Engineer: The target is the N-acetyltransferase domain of Trypanosoma cruzi alpha-tubulin N-acetyltransferase 1: SQVALLPKLSLPDGVTVWDGTALEYERRCNNVDEHAVHLMQTINILGIRSKEAQCLNTVLTSVARLRENRQARVYLLCQDGYGVGILKMGVKKLFVTHPSYSSLVEIDPLCVLDFFVDTSFQRKGFGKTLFDAMLLNEGLNPGEVAIDRPSVKFLAFLQKYYGLVEYTPQSNNFVVFHRYF

The starting minibinder is: MIELIEFIMELLRSIYRAVKAYMDRNGSKLSKEVQKRYKDFEYDFQRALQELDDLKNEVEDELQ

Here is the predicted structure of the unmutated complex.
Amino acid sequence: SQVALLPKLSLPDGVTVWDGTALEYERRCNNVDEHAVHLMQTINILGIRSKEAQCLNTVLTSVARLRENRQARVYLLCQDGYGVGILKMGVKKLFVTHPSYSSLVEIDPLCVLDFFVDTSFQRKGFGKTLFDAMLLNEGLNPGEVAIDRPSVKFLAFLQKYYGLVEYTPQSNNFVVFHRYF
Amino acid sequence: MIELIEFIMELLRSIYRAVKAYMDRNGSKLSKEVQKRYKDFEYDFQRALQELDDLKNEVEDELQ
Repeated sequence: SQVALLPKLSLPDGVTVWDGTALEYERRCNNVDEHAVHLMQTINILGIRSKEAQCLNTVLTSVARLRENRQARVYLLCQDGYGVGILKMGVKKLFVTHPSYSSLVEIDPLCVLDFFVDTSFQRKGFGKTLFDAMLLNEGLNPGEVAIDRPSVKFLAFLQKYYGLVEYTPQSNNFVVFHRYF
Repeated sequence: MIELIEFIMELLRSIYRAVKAYMDRNGSKLSKEVQKRYKDFEYDFQRALQELDDLKNEVEDELQ
């Protein structure tokens, strides 16, 4: 299975948060038995699997990208010593359409930039666990994030678990729900 | 090359803000055709920023 291709991690079940600074600290100061190496390998592998699952031209989540953008962070879900899901968040300046305004509205939302749960672990509530952990850590209500090019499946997830439905289509392909405003 | 793309994106943002300031002040006095041209501009602006951001990310991948 795909879990068998990932290294085992020294992390508890649940969600941890990693940015470039935290990963460098872990590599330098907490790499017993290659723990930090395995963590970074896990992030990179799940990022590649996310790219493949979405049929994208580029990897959206990687250690290299987290090093390049210090405002981005990845939420990593672990189960039984293995990484099973990622959720990448970052702030972006967006100009967006809203039907109540005559011109584009300039906002700086925290954005969902990548969201992937391993296929063997889908439909077991881990997506909700990961997203809820993010909302709690960020101090946000569900509608207070923007979503970069969400799939139909992800939009259905957001409707099902958080009641997020109404938004104005954007030519930049971000989704900003009306409840954001 | 990355820094150039980021500079161009910020220039586009500044241009949009200037056009928006004018249209916020004067748009209701202008014809429906001009107002439609402004909406077309806004659509193109959103897409241009997205395309530049995509280009930036692709260049970053090539340079790694």

Analyst: All structures and effects on binding here are a model's predictions, presumably reasonable but not measured.

Engineer: I'm thinking about R13L with L49V for the binder. Worth it?

Analyst: Probably not; predicted binding falls sharply. Position 13, on the first helix, still touches target F95, but the shorter V49, on the second, no longer reaches it. Binder K20 and Y38 also lose target S103. The start remains our reference, the best design so far.

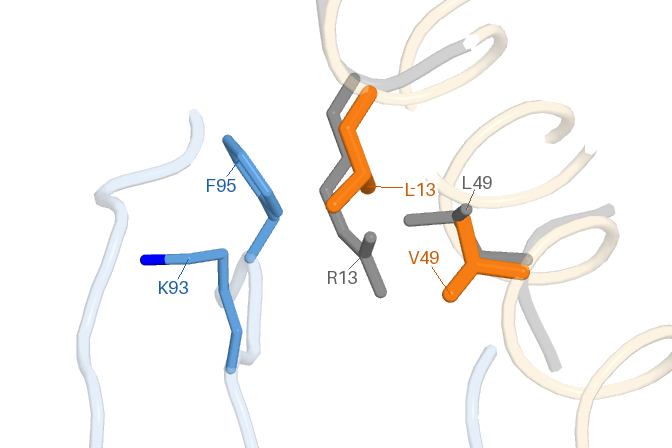
R13L and L49V near target K93 and F95, with old side chains gray, new ones orange and target residues blue. The close-ups each come from a single predicted structure, whose polar contacts are dashed; some don't hold up in repeat predictions, and the text doesn't count them.

Engineer: Is binding worse or better with D24E and E60L?

Analyst: Better, as modelled, and both enter the reference. Binder position 60 trades a salt bridge with target R65 for packing against E68, while 24 loses its glancing contact. Binder K20 gains a hydrogen bond to target L104's backbone. Neither change can be credited alone.

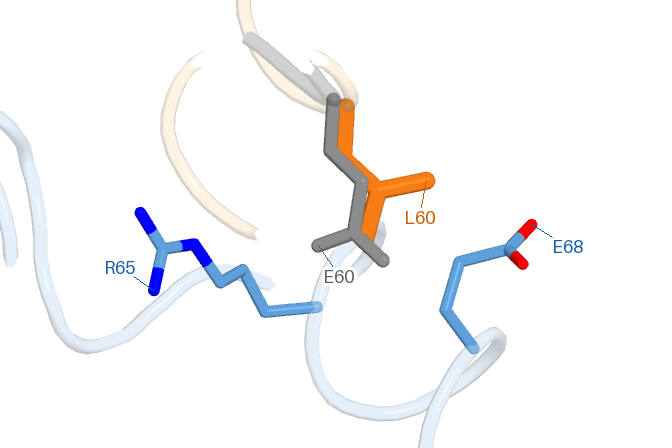
E60L beside target R65 and E68.

Engineer: Up, down, or flat: binding after R17H, Y43H and D53Q?

Analyst: Far down, the prediction says, with no reliable placement of the binder. Its R17 and D53 pair with target E106 and K92 in the reference, so removing those charges may contribute.

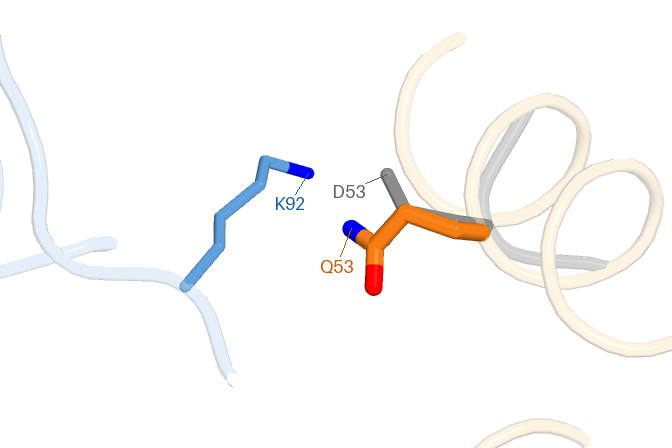
D53Q near target K92, overlaid on the reference pose.

Engineer: Are R13F, K20Y and Y38R worth making?

Analyst: Probably not; a large loss is predicted. F13 reaches target F95, L104 and V105, but binder positions 20 and 42 lose hydrogen bonds to L104's backbone, and 38 loses its bond to target S103. The extra packing and Y20's bond to target Y101 apparently cannot compensate.

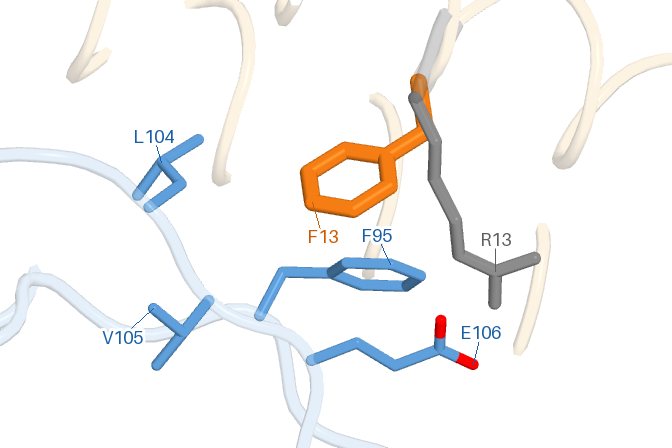
R13F near target F95, L104 and V105, with the old binder overlaid on the new pose.

Engineer: Worse or better with Y16L, K20R and K39R?

Analyst: Much worse, as computed. L16 keeps target F95 but lacks tyrosine's hydroxyl, and binder positions 16, 20 and 42 all lose hydrogen bonds to target L104's backbone. R39 touches target S102 without lysine's backbone bond. This polar network seems important.

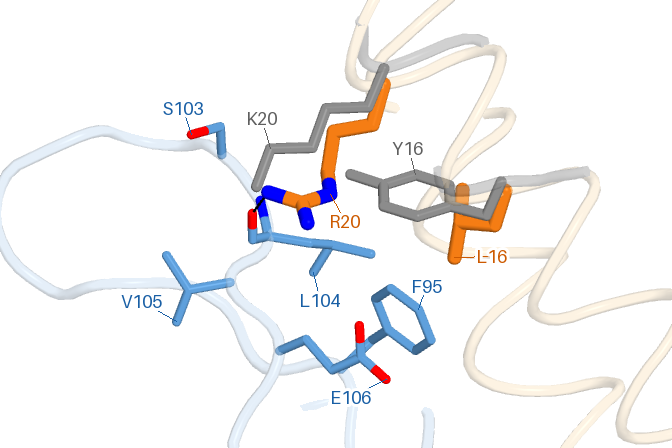
K20R and Y16L near target F95, S103 and L104.

Engineer: Up, down, or flat after R13K, E42M and Q46K?

Analyst: Predicted binding is far down, and no trustworthy pose emerges. In the reference, binder E42 bonds to target L104, and Q46 to target F95, Q170 and S171. Disturbing these hydrogen bonds is a plausible cause.

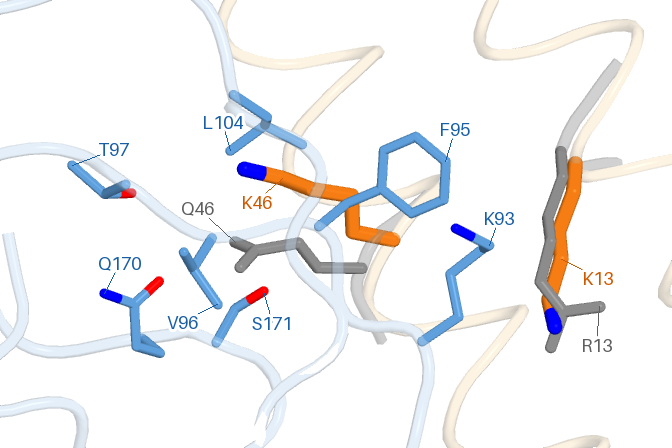
Q46K and R13K near target F95, Q170 and S171, overlaid on the reference pose.

Engineer: Would L49R, D61Q and Q64I pay off?

Analyst: Probably not; binding is expected to drop steeply, and the pose is uncertain. The changes put a charge where binder L49 meets target F95's nonpolar ring and remove an acid paired with target R65. Either could hurt.

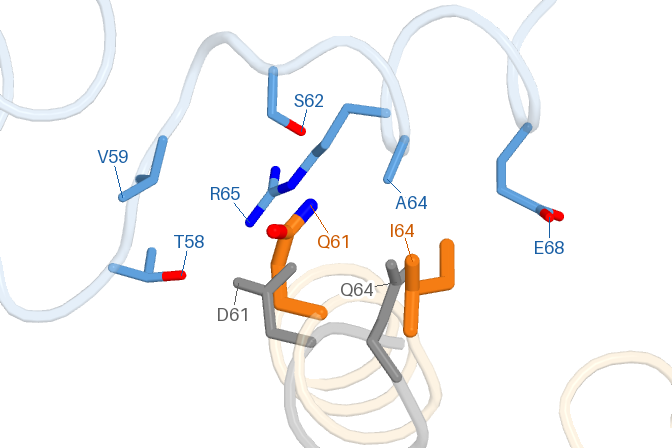
D61Q and Q64I near target A64 and R65, overlaid on the reference pose.

Engineer: Is binding worse or better with F45V and Q50S?

Analyst: Worse, by prediction. S50 adds a hydrogen bond to target N172's backbone, but V45 loses the ring's contacts with target F95 and L104. Valine is probably too small for that hydrophobic patch.

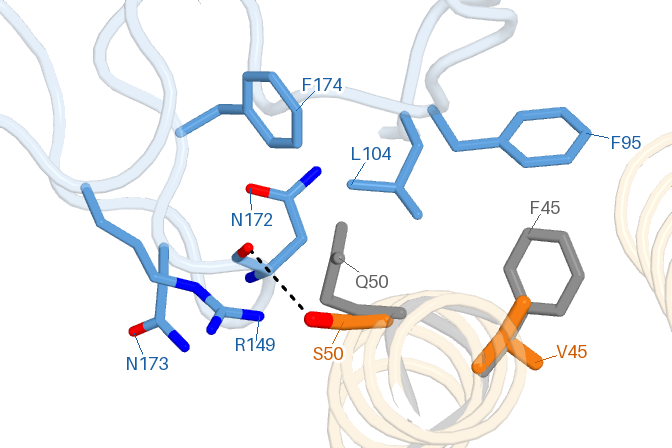
Q50S and F45V near target F95, L104 and N172.

Engineer: Up, down, or flat after Y43F and N57D?

Analyst: Roughly flat in the model, so neither is kept. F43 preserves the contacts with target S171, whose hydrogen bond uses the binder's backbone and needs no tyrosine hydroxyl. Binder D57 turns a contact with target R65 into a salt bridge, without evident net benefit.

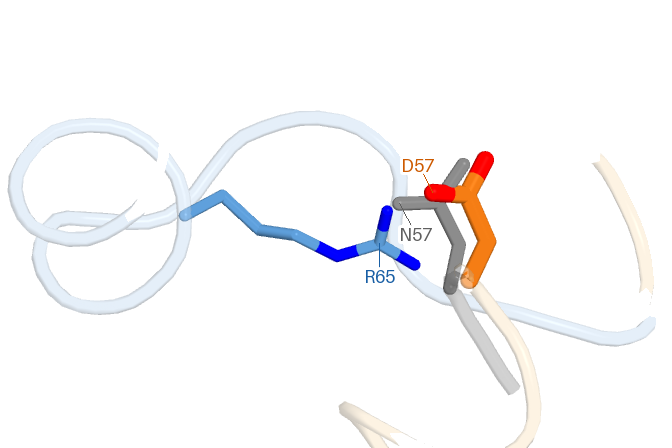
N57D beside target R65.

Engineer: I'm considering Y16F with R17K. Worth it?

Analyst: Probably not; binding is predicted to fall. K17 keeps the salt bridge to target E106. F16 still lies against target F95 and L104 but cannot bond to L104's backbone, and binder K20 and Y38 lose their hydrogen bonds too. The hydroxyl may help organize this region.

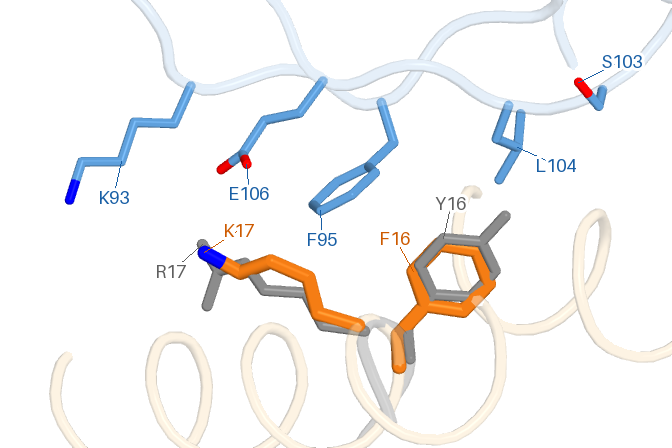
Y16F and R17K near target F95, L104 and E106.

Engineer: Worse or better with D53L and D61N?

Analyst: Much worse, as predicted, with no dependable pose. The binder's two aspartates pair with target K92 and R65, and neutral replacements presumably forfeit that attraction.

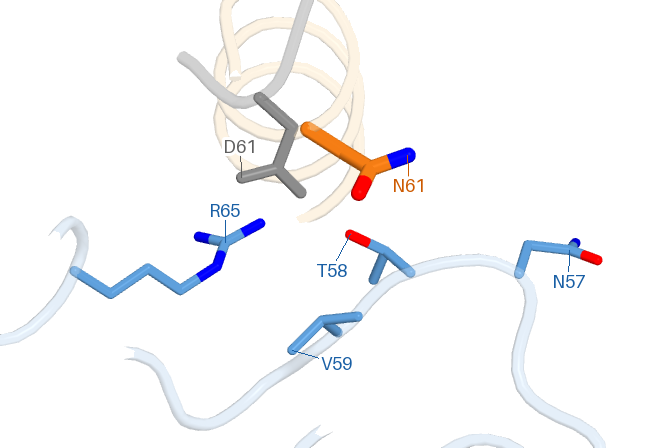
D61N near target T58, V59 and R65.

Engineer: Up, down, or flat after Y43V and E62A?

Analyst: Up, in the prediction, and both join the reference. V43 only grazes target S171, binder Q46 loses its hydrogen bond to that serine, and position 62 has no stable contact before or after. The contacts don't explain this gain.

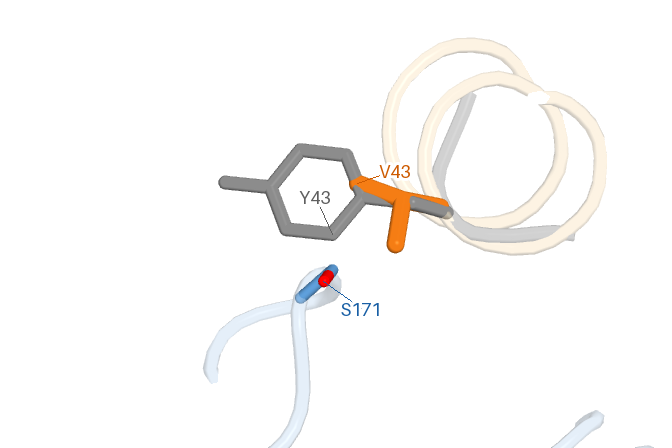
Y43V beside target S171.

Engineer: Is a step with Q46M, Q50R and N57D worthwhile?

Analyst: Probably, yes. A gain is predicted, and all three carry forward. Where Q50 just touches target N172, R50 bonds to its backbone and forms a salt bridge with target D148, despite the positive R149 alongside. M46 gives up hydrogen bonds but stays against target L104 and S171. Binder D57 swaps hydrogen bonds with target R65 for a salt bridge. Their separate contributions are unresolved.

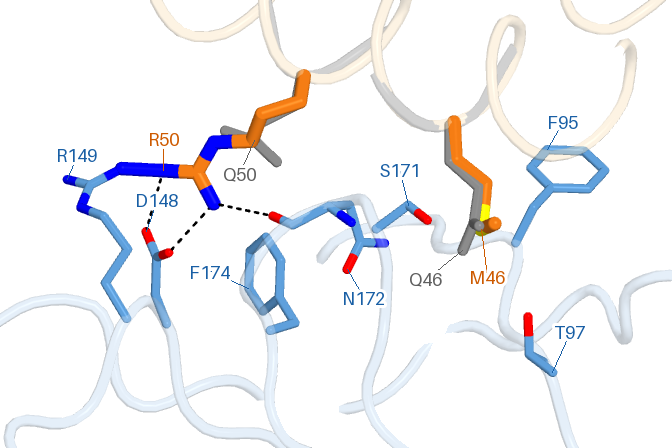
Q46M and Q50R near target D148, R149, S171 and N172.

Engineer: Is binding worse or better with R50M and D53E?

Analyst: Worse, as modelled. E53 preserves the salt bridge to target K92, while M50 rests against target N172 and N173 without pairing with D148. The lost charge is the likelier cause.

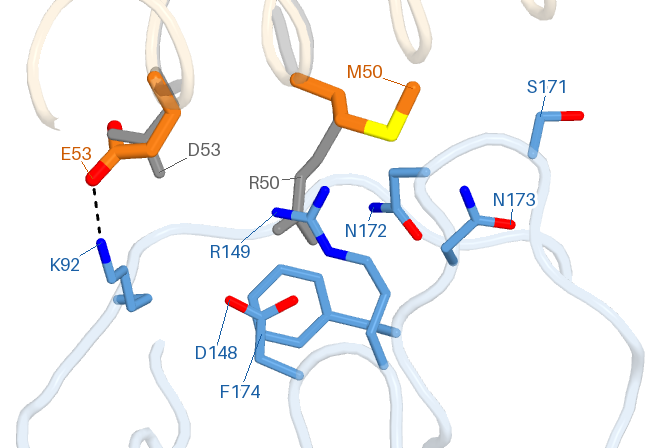
R50M and D53E near target K92, D148 and N172.

Engineer: Up, down, or flat after R50N, D57S and E58H?

Analyst: Sharply down, by prediction. N50 retains only a contact with target N172, S57 offers target R65 hydrogen bonds but no charge, and H58 still touches target T58. Losing the salt bridges to D148 and R65 probably matters.

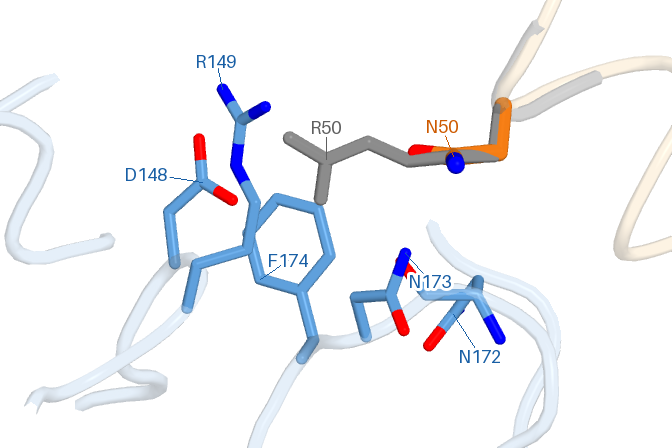
R50N near target D148, R149 and N172.

Engineer: What about F45N with R50H? Worth it?

Analyst: Probably not; predicted binding falls heavily, with no convincing pose. The binder loses both the ring that meets target F95 and L104 and the arginine that reaches target D148, plausibly weakening both sites.

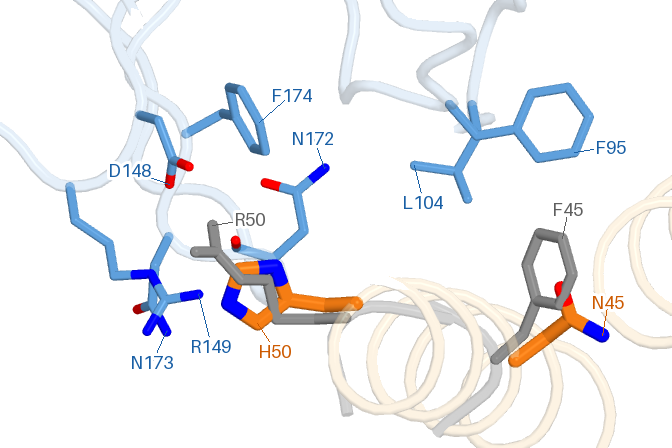
R50H and F45N near target F95, L104 and D148.

Engineer: Which design is best overall?

Analyst: The one carrying D24E, Y43V, Q46M, Q50R, N57D, E60L and E62A. Its predicted binding is far better than the start's, and its interface is modelled with confidence: MIELIEFIMELLRSIYRAVKAYMERNGSKLSKEVQKRYKDFEVDFMRALRELDDLKDEVLDALQ

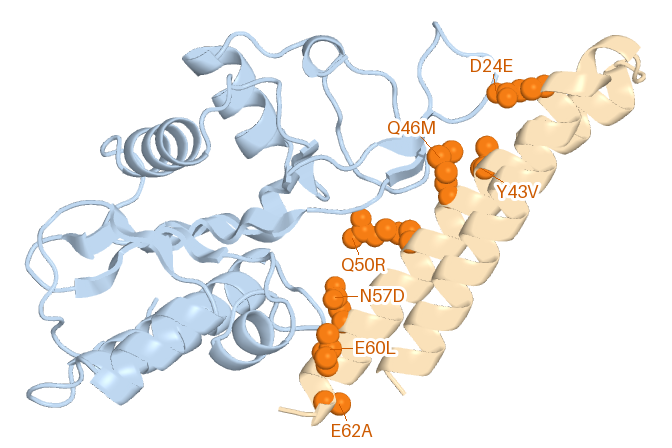
The final complex, with the target pale blue, the binder pale orange and side chains that differ from the start as orange spheres.

Engineer: What does this target want from a binder?

Analyst: The predictions favor bulky hydrophobic side chains around target F95 and L104, supplied by binder Y16, F45, M46 and L49. Beside them, they favor hydrogen bonds to the target's S102 to L104 loop from binder Y16, K20, Y38, K39 and E42.

They also favor complementary charges: binder R17 and R50 facing target E106 and D148, and binder D53, D54 and D57 facing target K92, R149 and R65. Not every salt bridge is needed, since leucine serves at binder position 60.

They argue against shrinking binder F45 or L49, charging position 49, removing Y16's hydroxyl, or neutralizing R50, D53 or D61. Because every step combines changes, each of these preferences remains an inference.